The target was a PLAT domain-containing protein. Its binding site was a largely hydrophobic face of beta strands bordered by loops, and the binder was a 64-residue minibinder that laid two helices across that face.

Target sequence: MASKDLHNNIHVARGLSPVAAGTDNTAYVSQIIDTAGYEAVEFLIAIGANTDADATFTVLFEDGNAANLSDAAAVDDKFLLGTEALASFQFDDDNEVRKIGYVGPKRYCRVTITPAGNGAGNIFIAGLWLLGHPRSAPTSNPPA

Starting binder sequence: EMSQKEKEAAAKMIKEGLQEIFKDAYEEEEAKYPGDKEALEYFKENLEGMQKNLEKFLRDFLNQ

In silico complex, binder last:
């Protein structure tokens, strides 16, 4: 399929379905994404209102080869596009978007966003997986 | 490689998927707290803002 390959489409999948305002420090754990058949994976974060002046929200990106991520581990920095720190946010980042990408070798990924100091306010978060343009399955070399 | 027409069709399909996700989120919250009009309106405003920002990001991403 050289010129009309539906496989070349960009795909969007559920990450964190938006929920009513978060008012505590309970972590937001994304849906696990299966990266099979795609060369790049991106997690997008939309931030709504953020009303607790002390609140911080720390991003953790994990990968593994088990479909339920029973073998989850923090992703080696060399396999991230951007950093967890740059994807993290705080109280004065309302109505912004954050992103973090993955080019590692594992099949499954998950993002966790952990609030701290969010007990006196509201936070609205949504997250979305974006699967990048697919390449031939045999290649494991990202520089090519 | 995607043509400009194919990029626009993909963007439309993604926008419709986002609309469905956000509609489902609102309906779930409304079912939990049907009488809390102020909280539901606040949620709706935030959903609309987040959706708009994601749609803009995705359109910009597709035009890279």
């Amino acid at each position: 399929m050289a010129s009309k390959d539906l496989h070349n489409n960009i795909h969007v999948a559920r990450g964190l379905s938006p929920v009513a305002a978060g008012t505590d420090n309970t972590a937001y754990v994304s849906q696990i994404i299966d990266t099979a058949g795609y060369e790049a994976v991106e997690f997008l974060i939309a931030i709504g209102a953020n009303t607790d002046a002390d609140a911080t929200f720390t991003v953790l990106f994990e990968d593994g080869n088990a479909a339920n991520l029973s073998d989850a581990a923090a992703v080696d920095d060399k396999f991230l596009l951007g950093t967890e720190a740059l994807a993290s946010f705080q109280f004065d980042d309302d109505n912004e978007v954050r992103k973090i990408g993955y080019v590692g070798p594992k099949r499954y990924c998950r993002v966790t966003i952990t609030p701290a100091g969010n007990g006196a306010g509201n936070i609205f978060i949504a997250g979305l997986w974006l699967l990048g343009h697919p390449r031939s399955a045999p290649t494991s070399n990202p520089p090519a | 490689e995607m043509s400009q027409k194919e990029k626009e069709a993909a963007a439309k399909m993604i926008k419709e998927g986002l609309q469905e996700i956000f509609k489902d989120a609102y309906e779930e919250e409304e079912a939990k707290y049907p009488g809390d009009k102020e909280a539901l309106e606040y949620f709706k405003e935030n959903l609309e803002g987040m959706q708009k920002n994601l749609e803009k990001f995705l359109r910009d991403f597709l035009n890279q």

All structures and binding outcomes described here were computed, and none was measured. Each variant was made from the baseline, meaning the best design up to that point, and compared with it. Target residues are labelled as such; all other residues, and all mutations, belong to the binder.

## Variant 1: F57Y

F57, on helix 2, rested against target L44, V97 and K99. The predicted affinity conferred by F57Y roughly equalled that of the baseline, so the starting design was kept. Tyrosine retained those neighbours and added a hydrogen bond to target K99, while L58 lost contact with target L130. An exposed hydrogen bond competes with water, which may explain why this one brought no clear benefit.

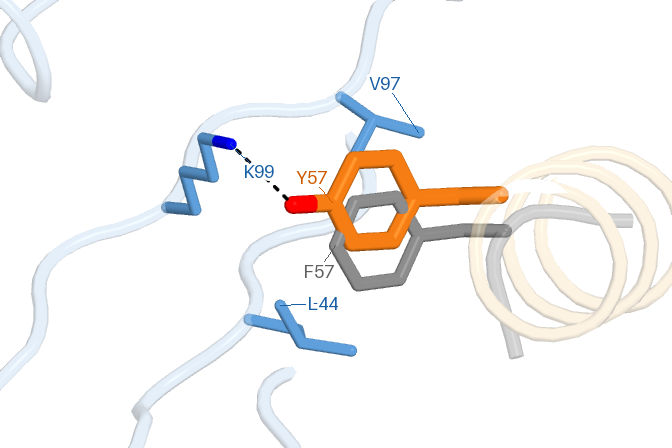
F57Y beside target L44, V97 and K99, with the old side chain in gray, the new one in orange and target residues in blue. Throughout, dashed lines are the polar contacts of just the one model drawn; the text follows the consensus of the predictions, so the two can differ.

## Variant 2: I14V+N46M+L54F

I14 touched target V12, and L54 touched target L44 and A46. N46 lay against target F124 and hydrogen-bonded to the backbone of target A49. In the modelled complex, I14V+N46M+L54F was a strongly affinity-reducing change. The variant could not be placed reliably on the target. Methionine cannot replace the asparagine hydrogen bond, and phenylalanine may have crowded position 54, but neither effect was isolated.

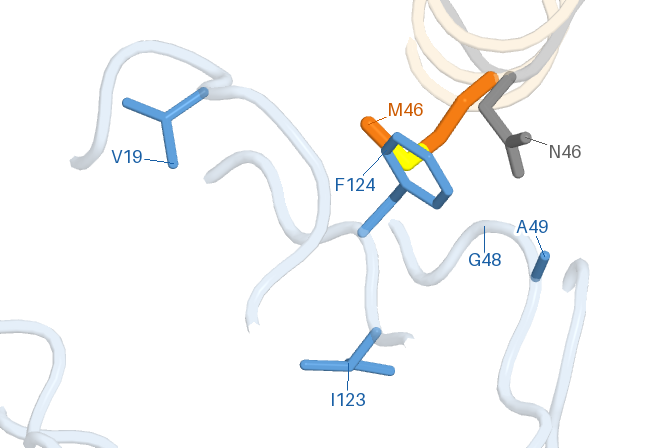
N46M laid onto the baseline pose, near target G48, A49 and F124.

## Variant 3: F22V+Y42Q+L47V

F22 contacted target P18 and A126, Y42 met target F124, and L47 also met target P18. The computed verdict on F22V+Y42Q+L47V was a large loss of affinity, with no dependable binding geometry. All three mutations removed nonpolar surface, so together they probably left the target's proline and phenylalanine rings poorly covered.

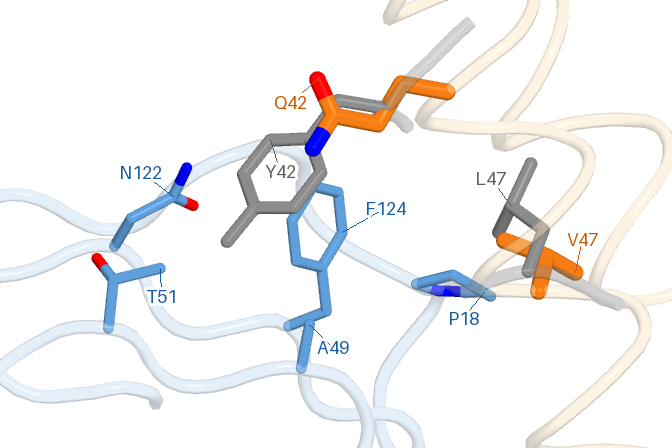
Y42Q and L47V, with target residues including P18 and F124.

## Variant 4: L18I+F57W+L62Y

L18 sat against target L128, F57 lay over target L44, V97 and K99, and L62 only grazed target I10. Of the baseline and the L18I+F57W+L62Y variant, the better predicted binder was the baseline. The new contacts were too uncertain to interpret. Altered branching at position 18 or the larger rings on helix 2 could have spoiled the fit.

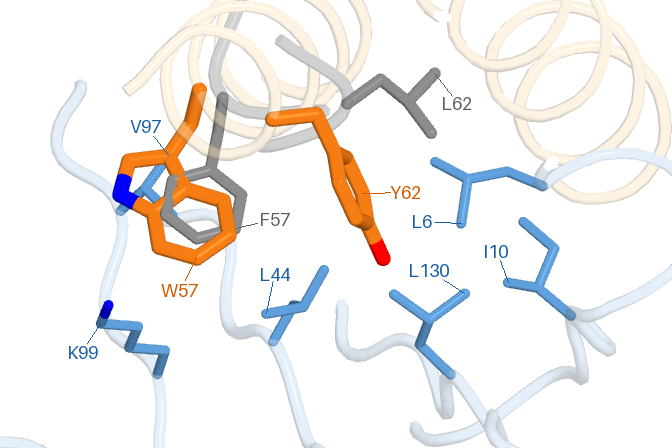
F57W and L62Y, with target residues including I10, L44, V97 and K99.

## Variant 5: L58S

L58 made hydrophobic contacts with target L44 and L130. The affinity predicted for L58S trailed far behind that of the baseline, and no convincing complex emerged. As a single mutation, it tied the loss to one position. Serine is short, polar and less favorable in a helix, so it likely uncovered the target's leucines and may also have loosened helix 2.

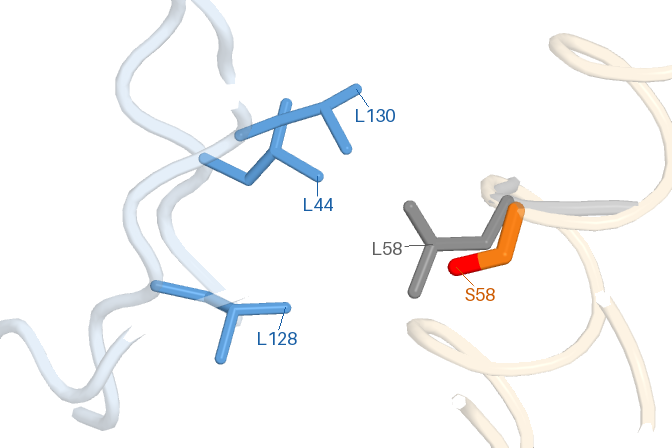
L58S superimposed on the baseline pose, beside target L44, L128 and L130.

## Variant 6: I14R

I14, on helix 1, leaned on target V12. For the binder in complex with the target, I14R was predicted to reduce affinity sharply. Where the arginine would sit remained unresolved. A long, charged side chain was probably hard to accommodate here, since burying a charge without a partner is costly.

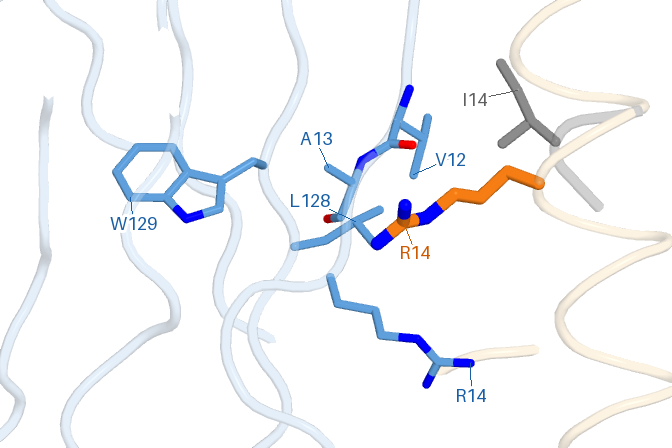
I14R laid onto the baseline pose, near target V12, R14 and L128.

## Variant 7: I14P+E29R+Y42Q

I14, E29 and Y42 touched target V12, A20 and F124, respectively. The prediction classed I14P+E29R+Y42Q as strongly affinity-reducing and gave no trustworthy arrangement of the chains. Proline lacks the backbone hydrogen that a helix needs, making I14P a plausible cause, although the charge reversal and the lost aromatic ring could also have contributed.

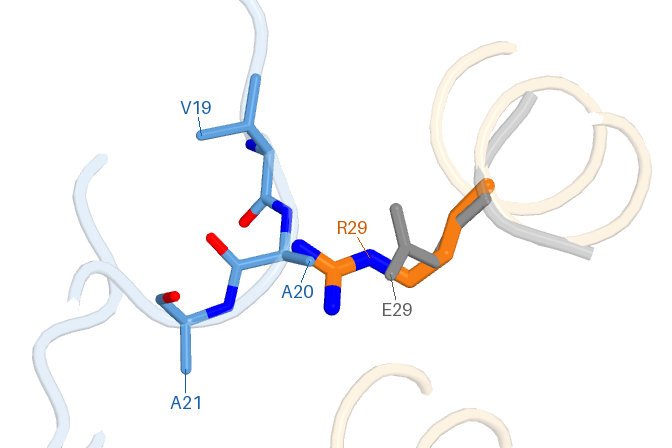
E29R overlaid on the baseline pose, beside target V19, A20 and A21.

## Variant 8: E29P+N53L+L58F

E29 met target A20, N53 hydrogen-bonded to the backbone of target N95, and L58 contacted target L44 and L130. Between the baseline and E29P+N53L+L58F, the baseline was expected to bind far better. The variant's placement was uncertain. Leucine cannot make a side-chain hydrogen bond, and proline may have distorted helix 1, but the loss could not be assigned to any one mutation.

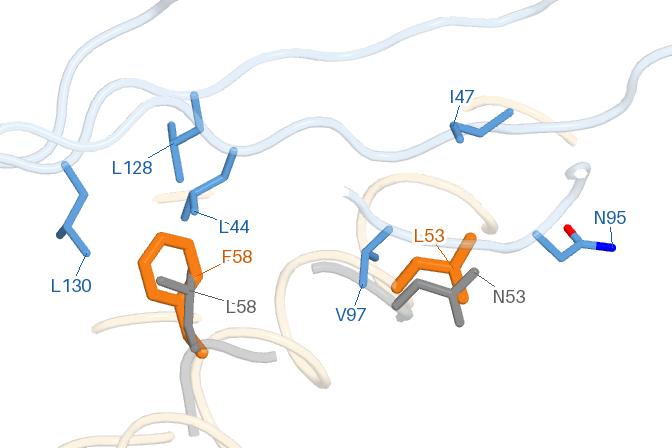
L58F and N53L, with target residues including L44, N95 and L130.

## Variant 9: L18I+L54A+L58E

L18 touched target L128, L54 touched target L44 and A46, and L58 touched target L44 and L130. The computed affinity of L18I+L54A+L58E fell far below that of the baseline, with no well-defined bound structure. Shrinking one leucine and putting a charge in place of another probably disrupted this hydrophobic cluster, consistent with L58S.

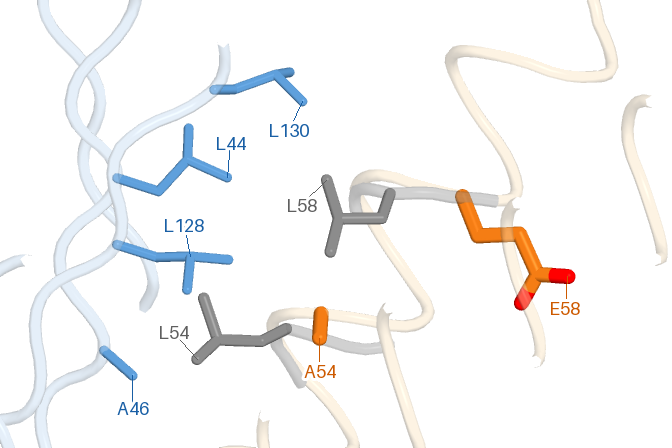
L58E and L54A laid onto the baseline pose, with target L44, A46, L128 and L130.

## Variant 10: L18F

L18 reached from helix 1 to target L128. In the modelled complex, L18F was a strongly affinity-enhancing change, and it became the baseline.

The phenylalanine ring spread across target L44, A46, A126, G127 and L128, and the binder shifted. M13 gained contacts with target H11 and V12, and I14 reached target L44. Meanwhile, N46 lost its hydrogen bond to the backbone of target A49, and L54 moved off target L44 and A46. Alanine and glycine leave low spots on a sheet, and the ring probably filled such a hollow better than leucine, outweighing the contacts given up.

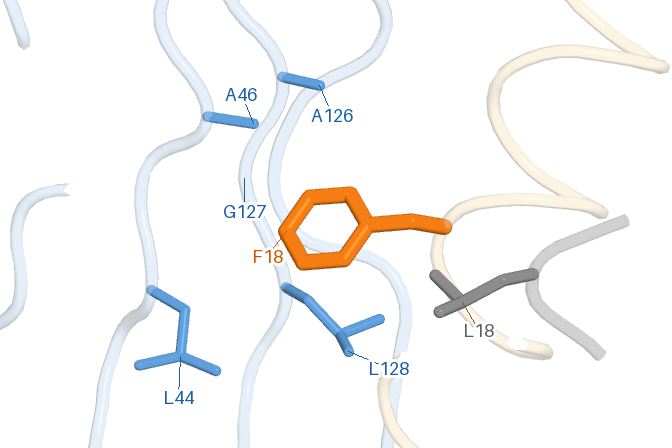
L18F with target L44, A46, A126, G127 and L128.

## Variant 11: E1S+A39L+L54V

In the new baseline, neither the terminal E1 nor A39 on helix 2 had a consistent target contact, and L54 only brushed target V97. E1S+A39L+L54V was assessed as affinity-enhancing in the prediction, and all three mutations were carried forward with L18F.

S1 still had no stable contact, L39 met target A20, and V54 lightly touched target A46 and V97. E29 gained a contact with target V19 and a hydrogen bond to the backbone of target A20, while I21 left target S17. The helices may have settled more comfortably, but no single mutation could be credited.

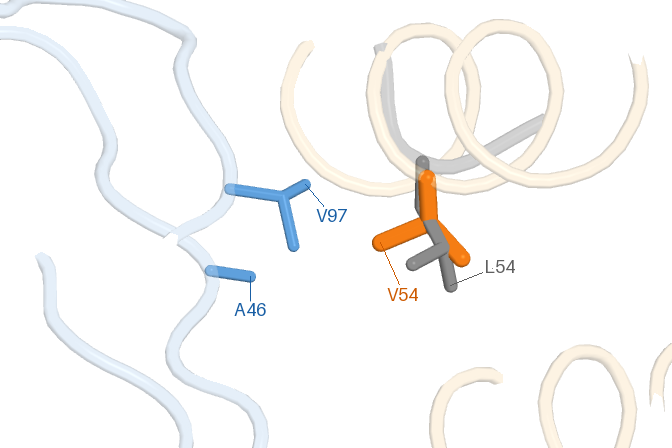
L54V beside target A46 and V97.

## Variant 12: D24Y+E29L+N53S

D24 formed a salt bridge with target R14. E29 touched target V19 and A20, hydrogen-bonding to the latter's backbone, and N53 hydrogen-bonded to the backbone and side chain of target N95. Of the baseline and D24Y+E29L+N53S, the stronger predicted binder was the baseline.

Y24 lay against target R14 without a salt bridge, and L29 touched target A20 without a hydrogen bond. S53 stayed against target N95 but bonded only to its backbone, and L39 lost target A20. Giving up several polar interactions together was the likely cost.

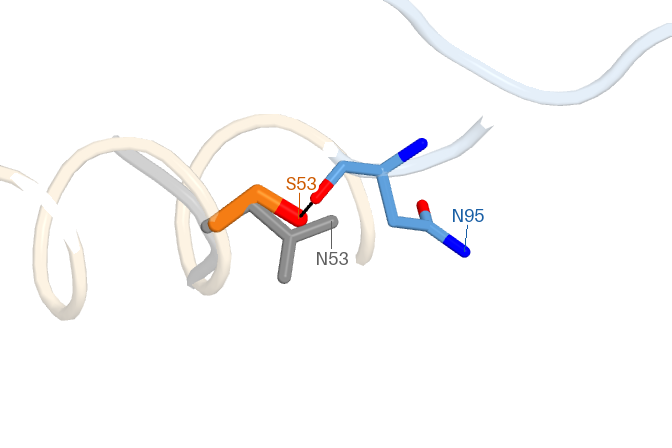
N53S beside target N95.

## Variant 13: I21W

I21 rested on target R14. The modelled affinity conferred by I21W trailed that of the baseline by a wide margin.

Tryptophan contacted target R14, L16, S17 and P18 and hydrogen-bonded to target S17. M13, V54 and F57 also gained contacts with target H7, A46 and K99, respectively. However, M13 lost target H11, and I14 lost target L44 and L128. The bulky ring may have levered helix 1 away from the hydrophobic face, a cost that the added contacts did not repay.

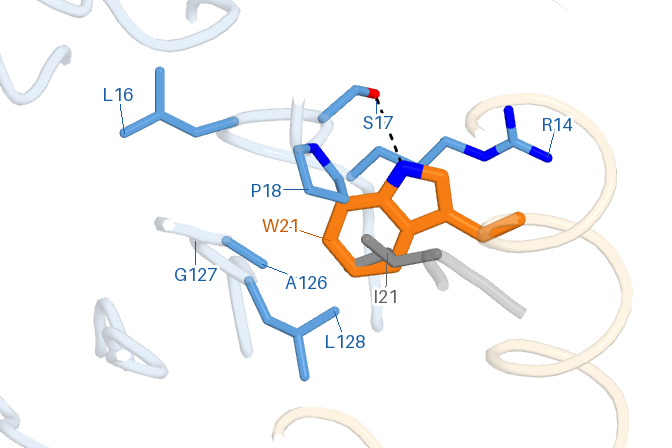
I21W with target residues including R14, L16, S17 and P18.

## Variant 14: F22D+E29K+N53R

F22 covered target P18 and A126, while E29 and N53 made hydrogen bonds to target A20 and N95, respectively. For the complex, F22D+E29K+N53R was computed to be a severely affinity-reducing change, and its contacts could not be established. Replacing an interface ring with a small, charged aspartate was a likely burden, though the new lysine and arginine may also have disrupted hydrogen bonding.

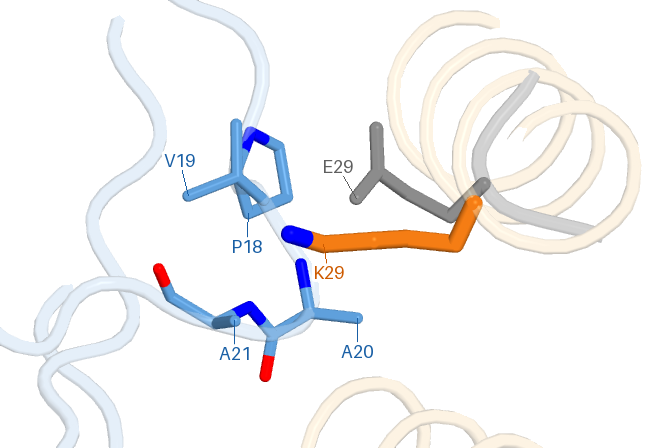
E29K superimposed on the baseline pose, with target P18, V19, A20 and A21.

## Variant 15: L47I

L47, on helix 2, touched target P18. The prediction marked L47I as essentially affinity-neutral, and leucine was retained. Isoleucine kept the contact with target P18, and I21 picked up target S17. The two isomers apparently offered the proline a similar nonpolar surface.

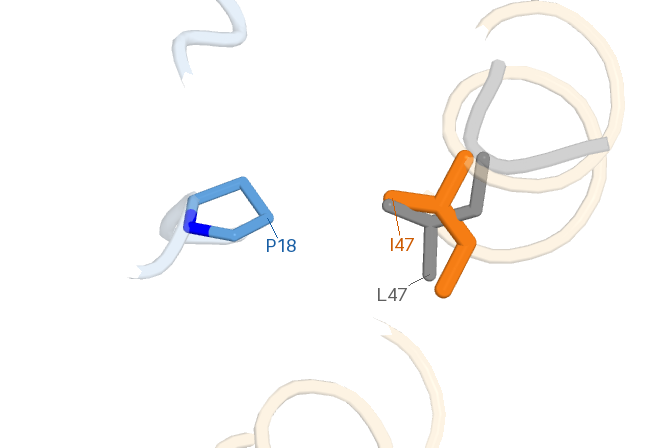
L47I beside target P18.

## Variant 16: I14N

In this baseline, I14 nestled against target L44, L128 and L130. Between the baseline and I14N, the baseline was by far the better predicted binder, and the variant had no reliable bound position. Asparagine is close to isoleucine in size, so the likely problem was a polar amide among leucines. Like I14R, this pointed to a need for a hydrophobic side chain.

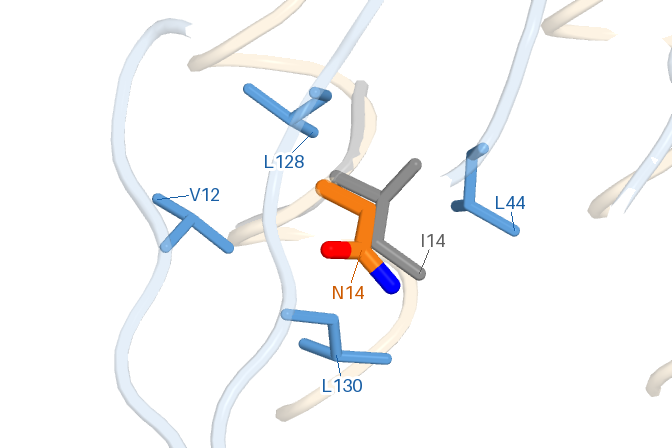
I14N laid onto the baseline pose, with target V12, L44, L128 and L130.

## Variant 17: L39D

L39 contacted target A20 in a loop bordering the site. The affinity expected from L39D about matched that of the baseline, which stayed in place. Aspartate made no lasting target contact, and E29 lost both target V19 and its hydrogen bond to the backbone of target A20. These interactions therefore seemed dispensable, casting doubt on A39L as the source of the gain in variant 11.

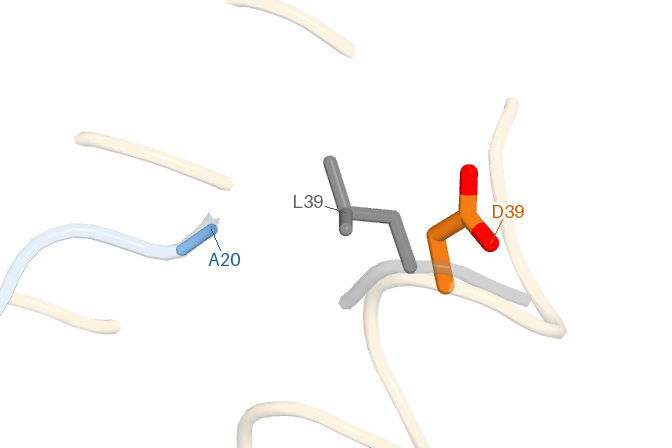
L39D beside target A20.

## Variant 18: E29Y+Y33V+F43W

E29 engaged target V19 and A20, the loop residue Y33 skimmed target A20 and A21, and F43 contacted target P18, V19, A20 and F124. In the modelled complex, E29Y+Y33V+F43W was an affinity-reducing change, and it was not kept.

Y29 still touched target V19 and A20 and hydrogen-bonded to the backbone of target P18 and V19, whereas V33 had no persistent contact. W43 retained only target A20 and F124, and L39 lost target A20. Poorer packing at position 43 may have outweighed the new hydrogen bonds, although F43W was not tested alone.

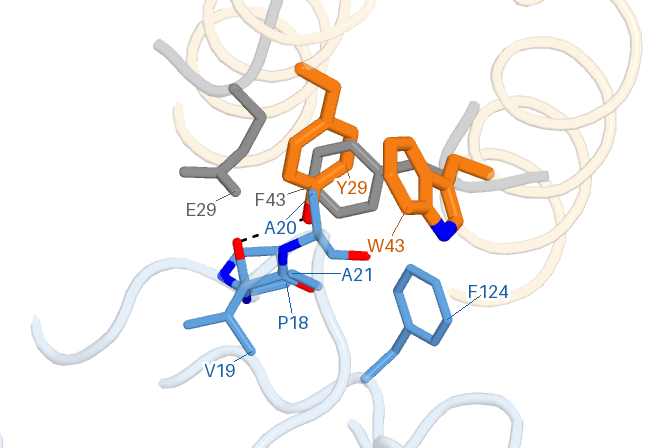
F43W and E29Y, with target P18, V19, A20, A21 and F124.

## What the predictions favored

The best design was variant 11, which carried E1S+L18F+A39L+L54V. It was predicted to bind far better than the starting design, and its interface was modelled with confidence.

Final binder sequence: SMSQKEKEAAAKMIKEGFQEIFKDAYEEEEAKYPGDKELLEYFKENLEGMQKNVEKFLRDFLNQ

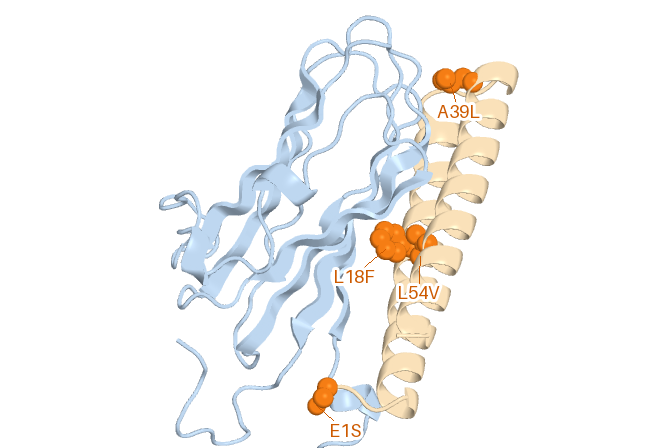
The whole final complex, with the target in pale blue, the binder in pale orange and the side chains that differ from the start as orange spheres.

Above all, the predictions favored well-fitted hydrophobic coverage of the target's strands. Single mutations gave the clearest evidence: phenylalanine at position 18 over target A46, A126, G127 and the flanking leucines, isoleucine at 14 against target L44, L128 and L130, and leucine at 58, at least in the starting pose.

F22, Y42, F43 and L47 supplied aromatic and aliphatic packing around target P18 and F124, although the aromatic residues were changed only in combinations. M50 spanned the neighbouring strands but was never varied. At the edges, the predictions favored keeping D24 paired with target R14 and N53 hydrogen-bonded to target N95, again on the evidence of combined mutations. Position 39 accepted either leucine or aspartate, and positions 47 and 57 tolerated conservative replacements.

The predictions disfavored polar or charged side chains at 14 and 58, tryptophan at 21, and combinations that put proline in a helix or stripped aromatic rings from the interface. Extra contacts or hydrogen bonds did not by themselves raise predicted affinity, and the preferred side chains were those that appeared to fit the available space while keeping the hydrophobic face covered.